# Reshaping an antibody interface with a bacterial DUF5348 protein

The starting design is an antibody Fv placed against a bacterial DUF5348 domain-containing protein. Structures and outcomes are all computed, not measured: each effect comes from comparing predicted interfaces.

Target sequence: MKQGSLFYDPSSERMDIRFGLESYYGGLHCGTGMDVLINGKWVPTRIELGEDWYLVGIKTDNISGLVVRL

Starting heavy and light chains: VH: EVQLVESGGGLVQPGGSLRLSCAASGYTFSDYYMNWVRQAPGKGLEWVGMINPEQGVARYNQKFKDRFTISVDKSKNTLYLQMNSLRAEDTAVYYCARNDDGGFDDGLFYWGQGTLVTVSS VL: DIQMTQSPSSLSASVGDRVTITCRASKTIRNDLAWYQQKPGKAPKLLIYSASTLQSGVPSRFSGSGSGTDFTLTISSLQPEDFATYYCQQLGPRYSTFGQGTKVEIK

Predicted starting complex, target first:
């Protein structure tokens, strides 16, 4: 699994994952599955679009900066 | 089997309103984005909008945003299109269409048969 | 907003011909592009998604290529059932746009 941080890319209007200085997932498709790190534990989830992008079952107002792996 | 059946089309006067329905069956309704697409007689396809049925949040072709409203009733597995202030150029066949489990950006995998709306005096 | 320009608007071809249809996006859409076939009086049918992935049940004579702004649908050997109108669609989080269509007619 490859680990990185979620961020919003305004040019594509999609969430992306930064794996390193110049290493990116390349704009997440809706419905993409991943594990997110919450309180030291990996939680399986997927990304969807409502009012904003959200991770299913993850209660937070902002998913930017969350650590994920996939 | 996935089935989408539109209803509610018909003849309506300019300035009138109409609500279209799309009855969905054969799948878990809230798991898939749903779309409205229209086609005027002899013309191409035009995307009207989509909705995330889980969240009840819709997005629209900006052309229609102030006159058309997309909504769902999850208890009835039904998608709606409320059209207000109708004009002659809204005359079209209206299709509902479902995305796949890859989200809204893979394409429209299932289509209904369409329902005809005619806006005419 | 993203415009999709389809070319040609129509073409005449014979059974067995290789047919190509192009779509150009006004800005990059990566591979978020689908192709549809529509026959008169029928709903559209998905042929290709993600620019190049063939939908289940679609004959292998259909193929899609391209990424970014320039995309092509190819029918390697046109069959009688392929006379129809073809549409491309870009699919984004804010807005989706269809091309204007390409009518493929029998010569």
């Amino acid at each position: 699994m490859k680990q990185g941080s979620l961020f919003y890319d305004p040019s594509s209007e999609r969430m992306d994952i930064r794996f390193g200085l110049e290493s990116y997932y390349g704009g997440l498709h809706c419905g993409t599955g991943m594990d997110v790190l919450i309180n030291g534990k990996w939680v399986p989830t997927r990304i969807e679009l409502g009012e904003d992008w959200y991770l299913v079952g993850i209660k937070t107002d902002n998913i930017s900066g969350l650590v994920v792996r996939l | 089997e996935v089935q989408l059946v539109e209803s509610g089309g018909g003849l309506v006067q300019p300035g009138g309103s109409l609500r279209l329905s799309c009855a969905a069956s054969g799948y878990t309704f809230s798991d898939y984005y749903m779309n409205w697409v229209r086609q005027a007689p002899g013309k191409g396809l035009e995307w009207v909008g989509m909705i995330n049925p889980e969240q009840g949040v819709a997005r629209y072709n900006q052309k229609f945003k102030d006159r058309f409203t997309i909504s769902v009733d999850k208890s009835k597995n039904t998608l709606y299109l409320q059209m207000n202030s109708l004009r002659a150029e809204d005359t079209a066949v209206y299709y509902c269409a479902r995305n796949d489990d890859g989200g809204f950006d893979d394409g429209l995998f299932y289509w209904g048969q369409g329902t005809l709306v005619t806006v005419s005096s | 907003d993203i415009q999709m320009t389809q070319s040609p608007s129509s073409l005449s071809a014979s059974v067995g011909d290789r047919v190509t249809i192009t779509c150009r996006a006004s800005k990059t859409i990566r591979n978020d592009l689908a192709w549809y076939q529509q026959k008169p009086g029928k709903a559209p049918k998905l042929l290709i998604y993600s620019a190049s992935t063939l939908q289940s049940g679609v004959p292998s004579r259909f193929s899609g290529s391209g990424s970014g702004t320039d995309f092509t649908l190819t029918i390697s050997s046109l069959q009688p059932e392929d006379f129809a109108t073809y549409y491309c669609q870009q699919l984004g989080p804010r807005y989706s746009t269809f091309g204007q269509g390409t009518k493929v007619e029998i010569k």

Numbering runs sequentially along each chain. Heavy CDR-H1 and CDR-H2 lie against the target stretch from Glu48 to Tyr54, while CDR-H3 reaches target His29 and Cys30. Heavy Asp105 and light Asp32 form salt bridges with target Arg14, and CDR-L3 rests on target Glu13, Arg14 and Trp53. Each mutant is compared with the parent sequence, the best design up to that point.

## 1. Heavy Y33R + Q55E + D105E

The modelled interface improves, and this mutant becomes the parent sequence. Heavy Arg33 still packs on target Cys30 but lacks the tyrosine's hydrogen bonds. Heavy Glu55 keeps its packing, and the longer heavy Glu105 preserves the salt bridge with target Arg14.

Elsewhere, heavy Asp31 pairs with target Arg46, heavy Glu54 bonds to target Tyr54, and heavy Phe104 shifts toward target Gly31. The benefit may come from this resettling, though no single swap can be credited.

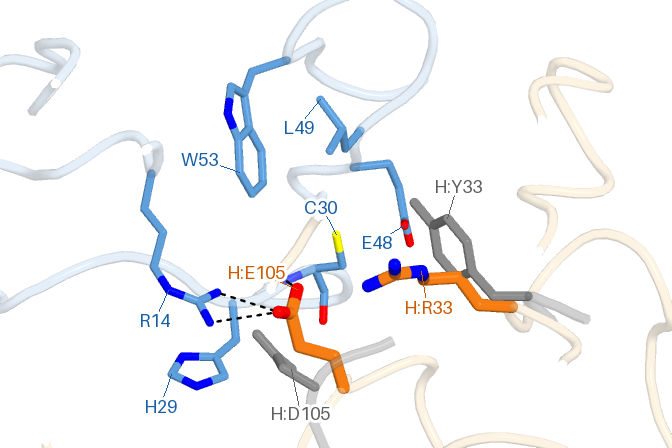
Heavy D105E and Y33R near target Arg14, Cys30 and Glu48, with old side chains gray, new ones orange and target residues blue. Dashes in these pictures mark polar contacts in a single prediction; the text follows the consensus of the predictions, so the two can differ.

## 2. Heavy G102D + light G92D + light P93N

These swaps are predicted to be severely damaging, leaving no reliable pose. Both glycines had only grazed the target, whereas light Pro93 packed on target Arg14 and Trp53. Replacing glycine and proline changes which shapes a backbone can adopt, so the loops may be distorted.

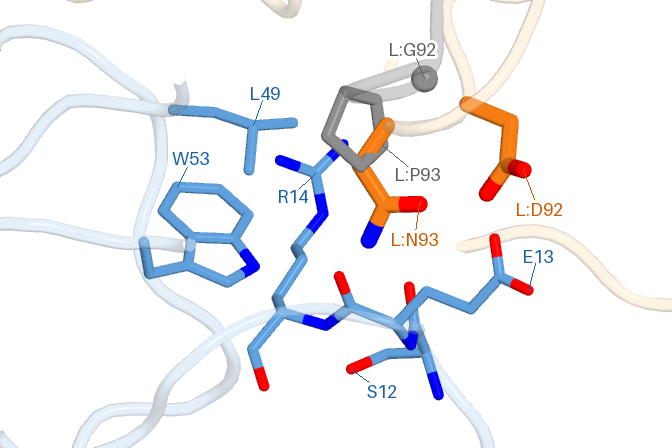
Light P93N and G92D, laid onto the parent's pose, near target Glu13, Arg14 and Trp53.

## 3. Heavy V57Q + G103W

The modelled interface deteriorates sharply. Heavy Gln57 trades valine's packing on target Gly50 and Glu51 for a hydrogen bond to the latter's backbone. Heavy Trp103, despite its bulk, only brushes the target. Heavy Asn52 also loses its hydrogen bonds, suggesting a disturbance beyond the swapped positions.

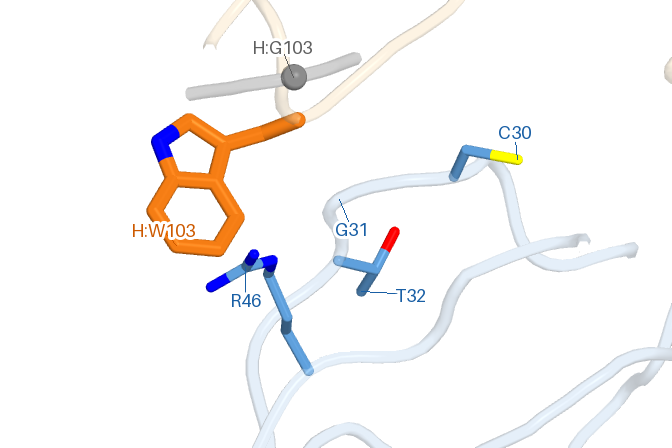
Heavy G103W beside target Cys30, Gly31 and Thr32.

## 4. Light L91V + P93L

Predicted to be strongly damaging, this pair yields no dependable placement. In the parent sequence, light Leu91 bonds to target Arg14 through its backbone, and light Pro93 packs alongside. The new side chains are still hydrophobic, so the loop's shape may matter more than its greasiness.

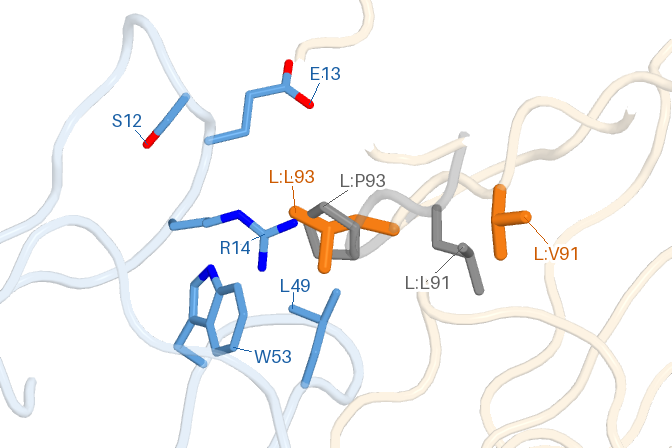
Light P93L and L91V near target Glu13, Arg14 and Trp53.

## 5. Heavy N52P + light R30L

The modelled interface deteriorates greatly, and the pose becomes uncertain. Heavy Asn52 had hydrogen-bonded to target Tyr54 and the Leu49 backbone, and light Arg30 to the backbone of target Gly26. Neither replacement side chain can form such bonds, so either loss could be responsible.

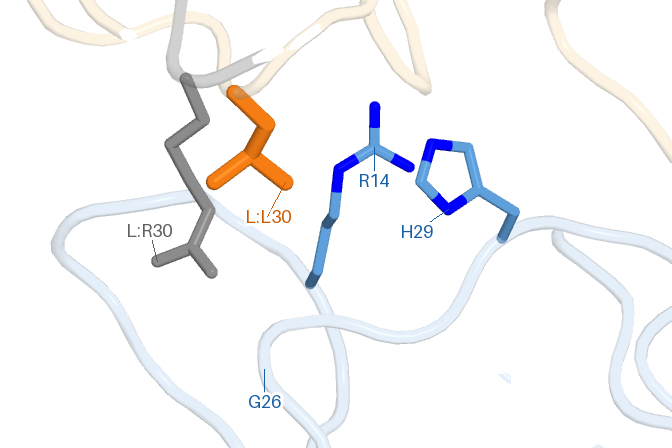
Light R30L near target Arg14, Gly26 and His29.

## 6. Heavy F104R + light D32H + light P93L

This combination is predicted to be highly damaging, with no trustworthy pose. It removes heavy Phe104 from target Gly31 and Thr32, and light Pro93 from target Arg14 and Trp53. It also takes away light Asp32, whose carboxylate engaged target Arg14 and His29. Histidine cannot supply that negative charge, a plausible part of the cost.

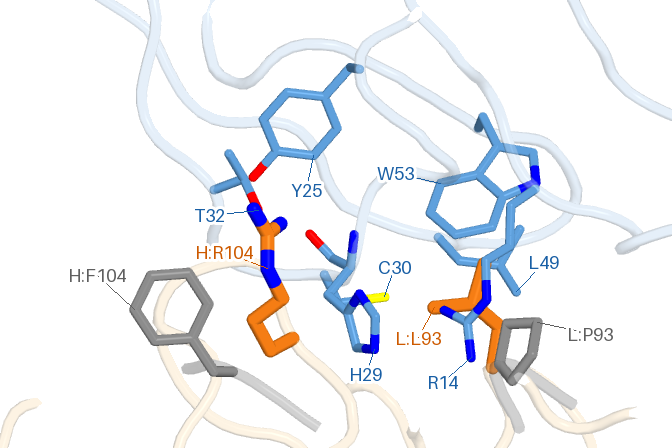
Light P93L and heavy F104R, laid onto the parent's pose, near target Arg14, Thr32 and Trp53.

## 7. Heavy N52H + heavy R59K + light R94S

Here the modelled interface deteriorates. Heavy Lys59 keeps arginine's bond to the backbone of target Gly50, but heavy His52 reproduces none of asparagine's hydrogen bonds. The short light Ser94 loses the bond to target Glu13's backbone and hardly reaches target Leu49. The losses at heavy 52 and light 94 seem the likelier causes.

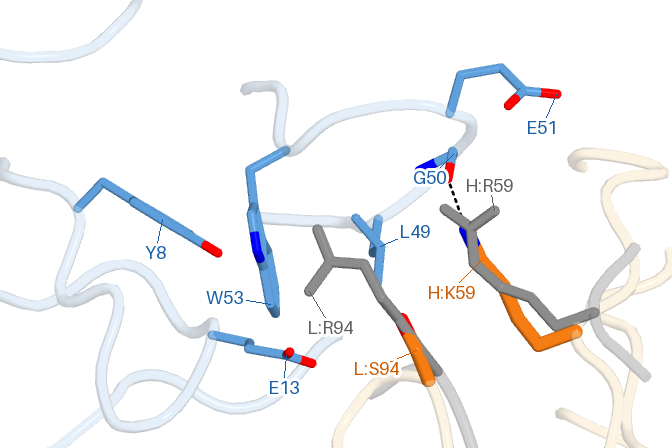
Heavy R59K and light R94S near target Glu13, Leu49 and Gly50.

## 8. Heavy F104D + light R30T

The prediction is that these swaps are very damaging. Heavy Asp104 gives up the ring's packing on target Gly31 and Thr32, and light Thr30 no longer bonds to target Gly26. Both shorter side chains merely skim the surface, and heavy Glu54 loses its bond to target Tyr54.

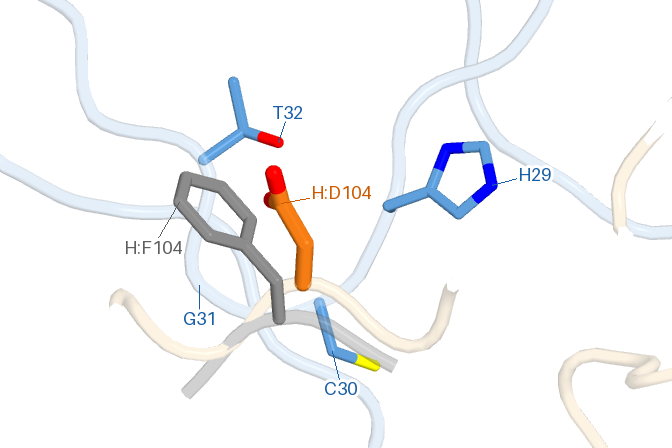
Heavy F104D near target His29, Gly31 and Thr32.

## 9. Heavy D31T + light N31K

This pair is predicted to be advantageous and joins the parent sequence. Heavy Thr31 packs on target Arg46 where aspartate made a salt bridge, while light position 31 has no stable contact before or after. Heavy Asp106 gains a hydrogen bond to target His29, and light Pro93 adds packing on target Glu13. The lost salt bridge appears dispensable, and the benefit may be indirect.

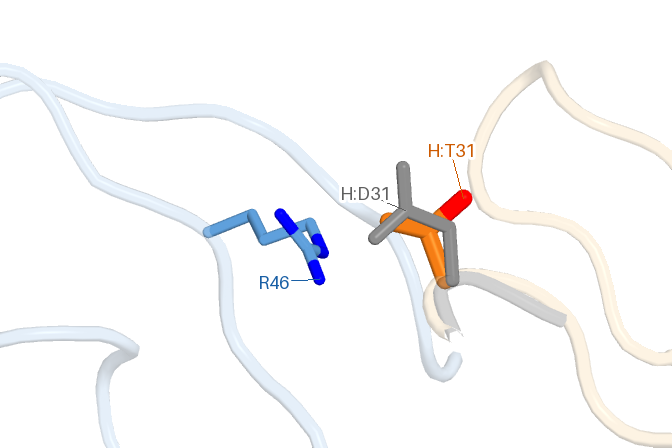
Heavy D31T beside target Arg46.

## 10. Heavy N52L + D106N

A steep deterioration of the modelled interface follows. Leucine is close to asparagine in size, but heavy Leu52 cannot hydrogen-bond to target Leu49 or Tyr54. The neutral heavy Asn106 drops the bond to target His29. Similar size is apparently not enough when the polar chemistry changes.

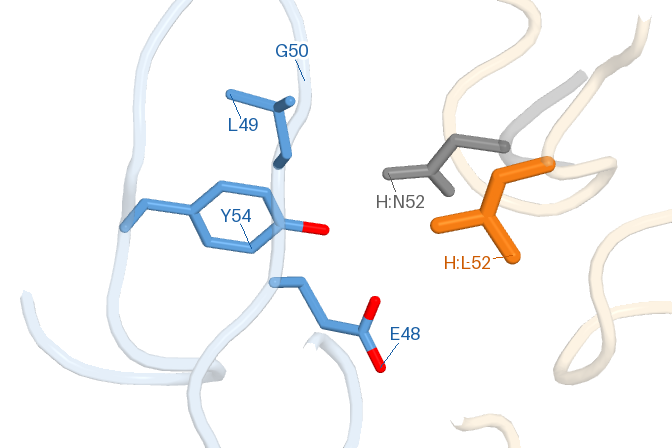
Heavy N52L near target Glu48, Leu49 and Tyr54.

## 11. Heavy N52V + V57Y

Together these are predicted to be heavily damaging. Heavy Tyr57 packs on target Gly50 and Glu51 as valine did, but heavy Val52 makes only glancing contact with target Leu49 and Tyr54. Proline, histidine, leucine and valine have now each appeared at heavy 52 in poorer mutants. That points to asparagine's amide, although it is never swapped alone.

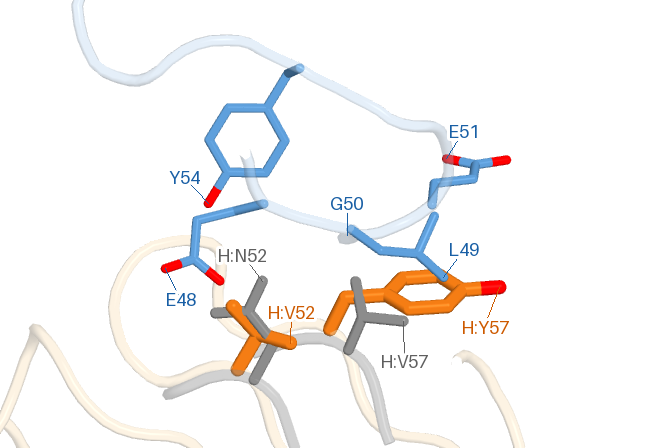
Heavy N52V and V57Y near target Leu49, Gly50, Glu51 and Tyr54.

## 12. Heavy V57I + light D32I

The modelled interface deteriorates drastically, and no convincing pose remains. The heavy swap adds just one carbon, whereas the light swap removes the carboxylate that bound target Arg14 and His29. Losing that charge is the likelier cause, consistent with the earlier mutant carrying histidine there.

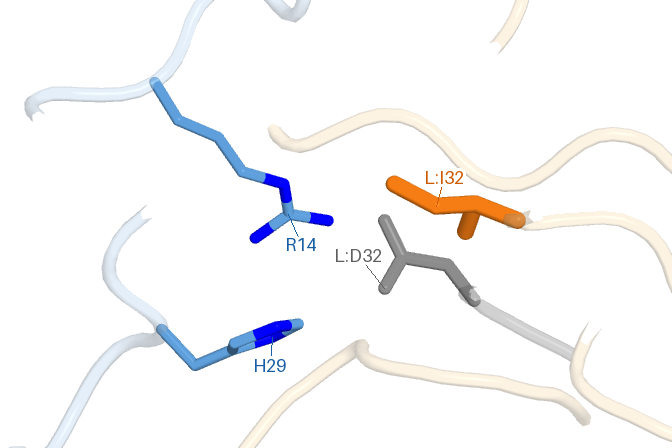
Light D32I beside target Arg14 and His29.

## 13. Heavy E54W + heavy V57P + light R30L

This mutant's swaps are predicted to be damaging. Heavy Pro57 retains valine's packing, but heavy Trp54 forfeits glutamate's salt bridge with target Arg46 and hydrogen bond to target Tyr54. Light Leu30 loses the salt bridge that arginine makes with target Asp9 in the current parent sequence. Neither hydrophobic replacement packs closely, so little seems to offset the lost charge pairs.

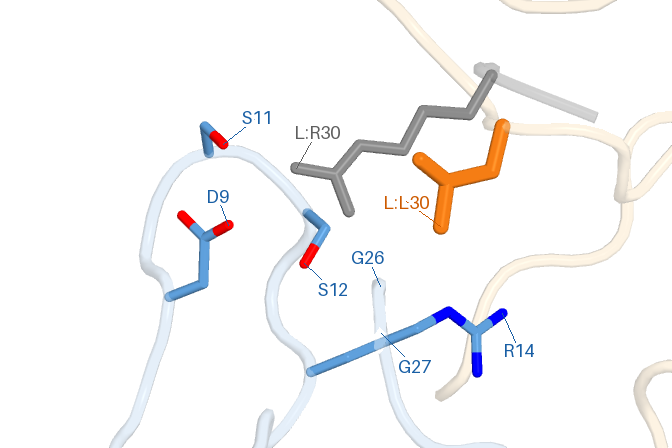
Light R30L near target Asp9, Ser12, Arg14 and Gly26.

## 14. Light R30K + P93V + R94P

The modelled interface deteriorates by a wide margin. Light Lys30 stays positive but leaves target Asp9 for Gly26. Light Val93 packs on target Ser12 instead of Glu13, Arg14 and Trp53. Light Pro94 still touches target Glu13 but cannot keep arginine's salt bridge or hydrogen bond. Much of the light chain's fit changes at once, so the cost cannot be apportioned.

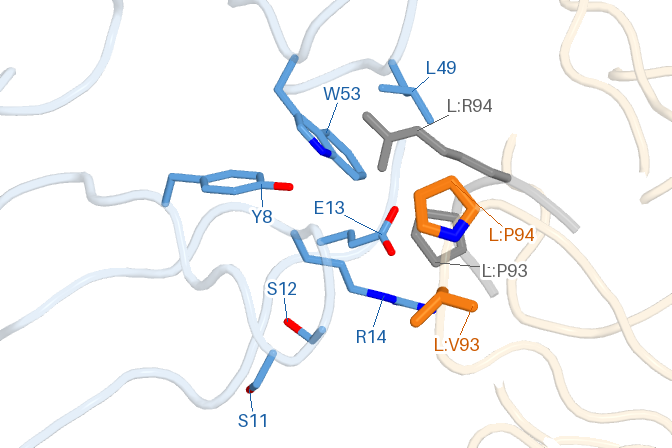
Light R94P and P93V near target Ser12, Glu13, Arg14 and Trp53.

## 15. Heavy E55I + E105Y

Predicted to be advantageous, these swaps are carried forward. Heavy Ile55 packs on target Gly50 and Tyr54, as glutamine and glutamate did, so this contact seems to need no charge. Heavy Tyr105 makes no lasting target contact, giving up glutamate's hold on target Arg14, His29 and Cys30.

Heavy Asp106 takes over the salt bridge with target Arg14, however, and heavy Phe104 gains packing on target Tyr25. The gain could reflect this CDR-H3 rearrangement, the isoleucine, or both.

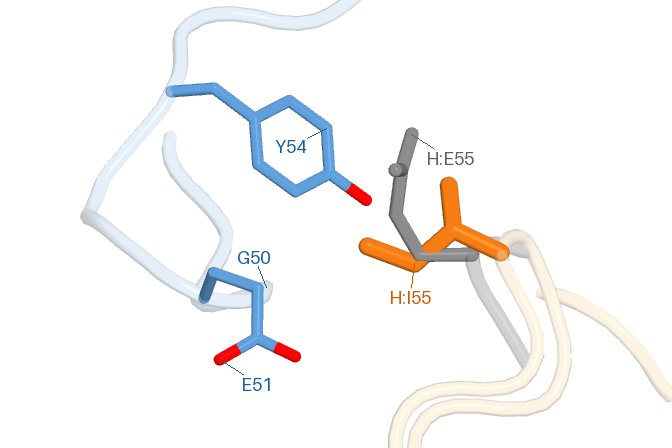
Heavy E55I beside target Gly50, Glu51 and Tyr54.

## 16. Heavy G102F + D106E

With these swaps the modelled interface deteriorates severely. Heavy Phe102 loses glycine's backbone hydrogen bond to target Cys30, and neighbouring heavy Gly103 loses its bond to target Thr32. Heavy Glu106 keeps its charge but only packs on target His29, without that hydrogen bond or the salt bridge to target Arg14. This loop probably depends on close backbone approach and exact side-chain reach.

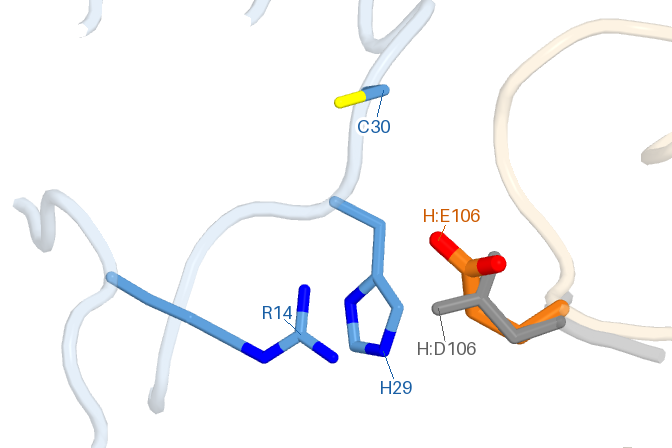
Heavy D106E near target Arg14, His29 and Cys30.

## The final design and what the target wants

The best design is mutant 15, carrying heavy D31T + Y33R + Q55I + D105Y and light N31K. Its modelled interface is greatly improved over the start and is predicted with confidence.

Final heavy and light chains: VH: EVQLVESGGGLVQPGGSLRLSCAASGYTFSTYRMNWVRQAPGKGLEWVGMINPEIGVARYNQKFKDRFTISVDKSKNTLYLQMNSLRAEDTAVYYCARNDDGGFYDGLFYWGQGTLVTVSS VL: DIQMTQSPSSLSASVGDRVTITCRASKTIRKDLAWYQQKPGKAPKLLIYSASTLQSGVPSRFSGSGSGTDFTLTISSLQPEDFATYYCQQLGPRYSTFGQGTKVEIK

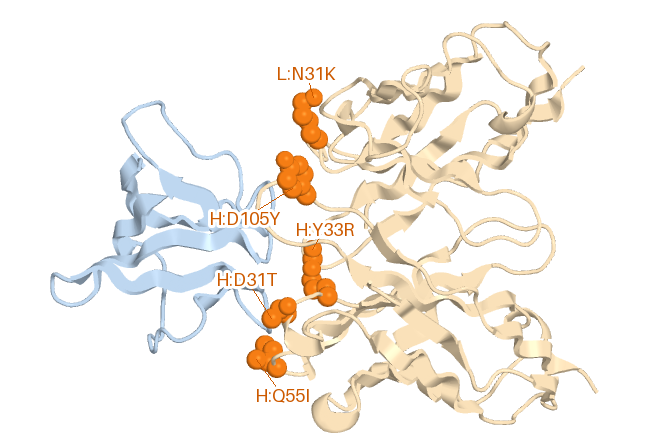
The whole final complex, with the target pale blue, the binder pale orange and side chains that differ from the start as orange spheres.

The predictions favor short acidic side chains around target Arg14 and His29, supplied by light Asp32 and heavy Asp106. They also favor arginines at light 30 and 94, facing target Asp9 and Glu13, with light Pro93 resting on target Arg14 and Trp53.

Along the target stretch from Arg46 to Tyr54, they favor heavy Asn52 for hydrogen bonding, heavy Glu54 for charge pairing, heavy Ile55 and Val57 for packing, and heavy Arg59 for backbone bonds. In CDR-H3, they favor glycines at heavy 102 and 103, close to target Cys30 and Thr32, and an aromatic ring at heavy 104. Heavy 31, 33, 55 and 105 and light 31 leave room for change.

Because every mutant combines swaps, these preferences are inferences. The predictions weigh against replacing the key polar residues with hydrophobic ones, adding bulk at the CDR-H3 glycines, removing light Pro93, and assuming that a side chain of the same charge will keep the same partner.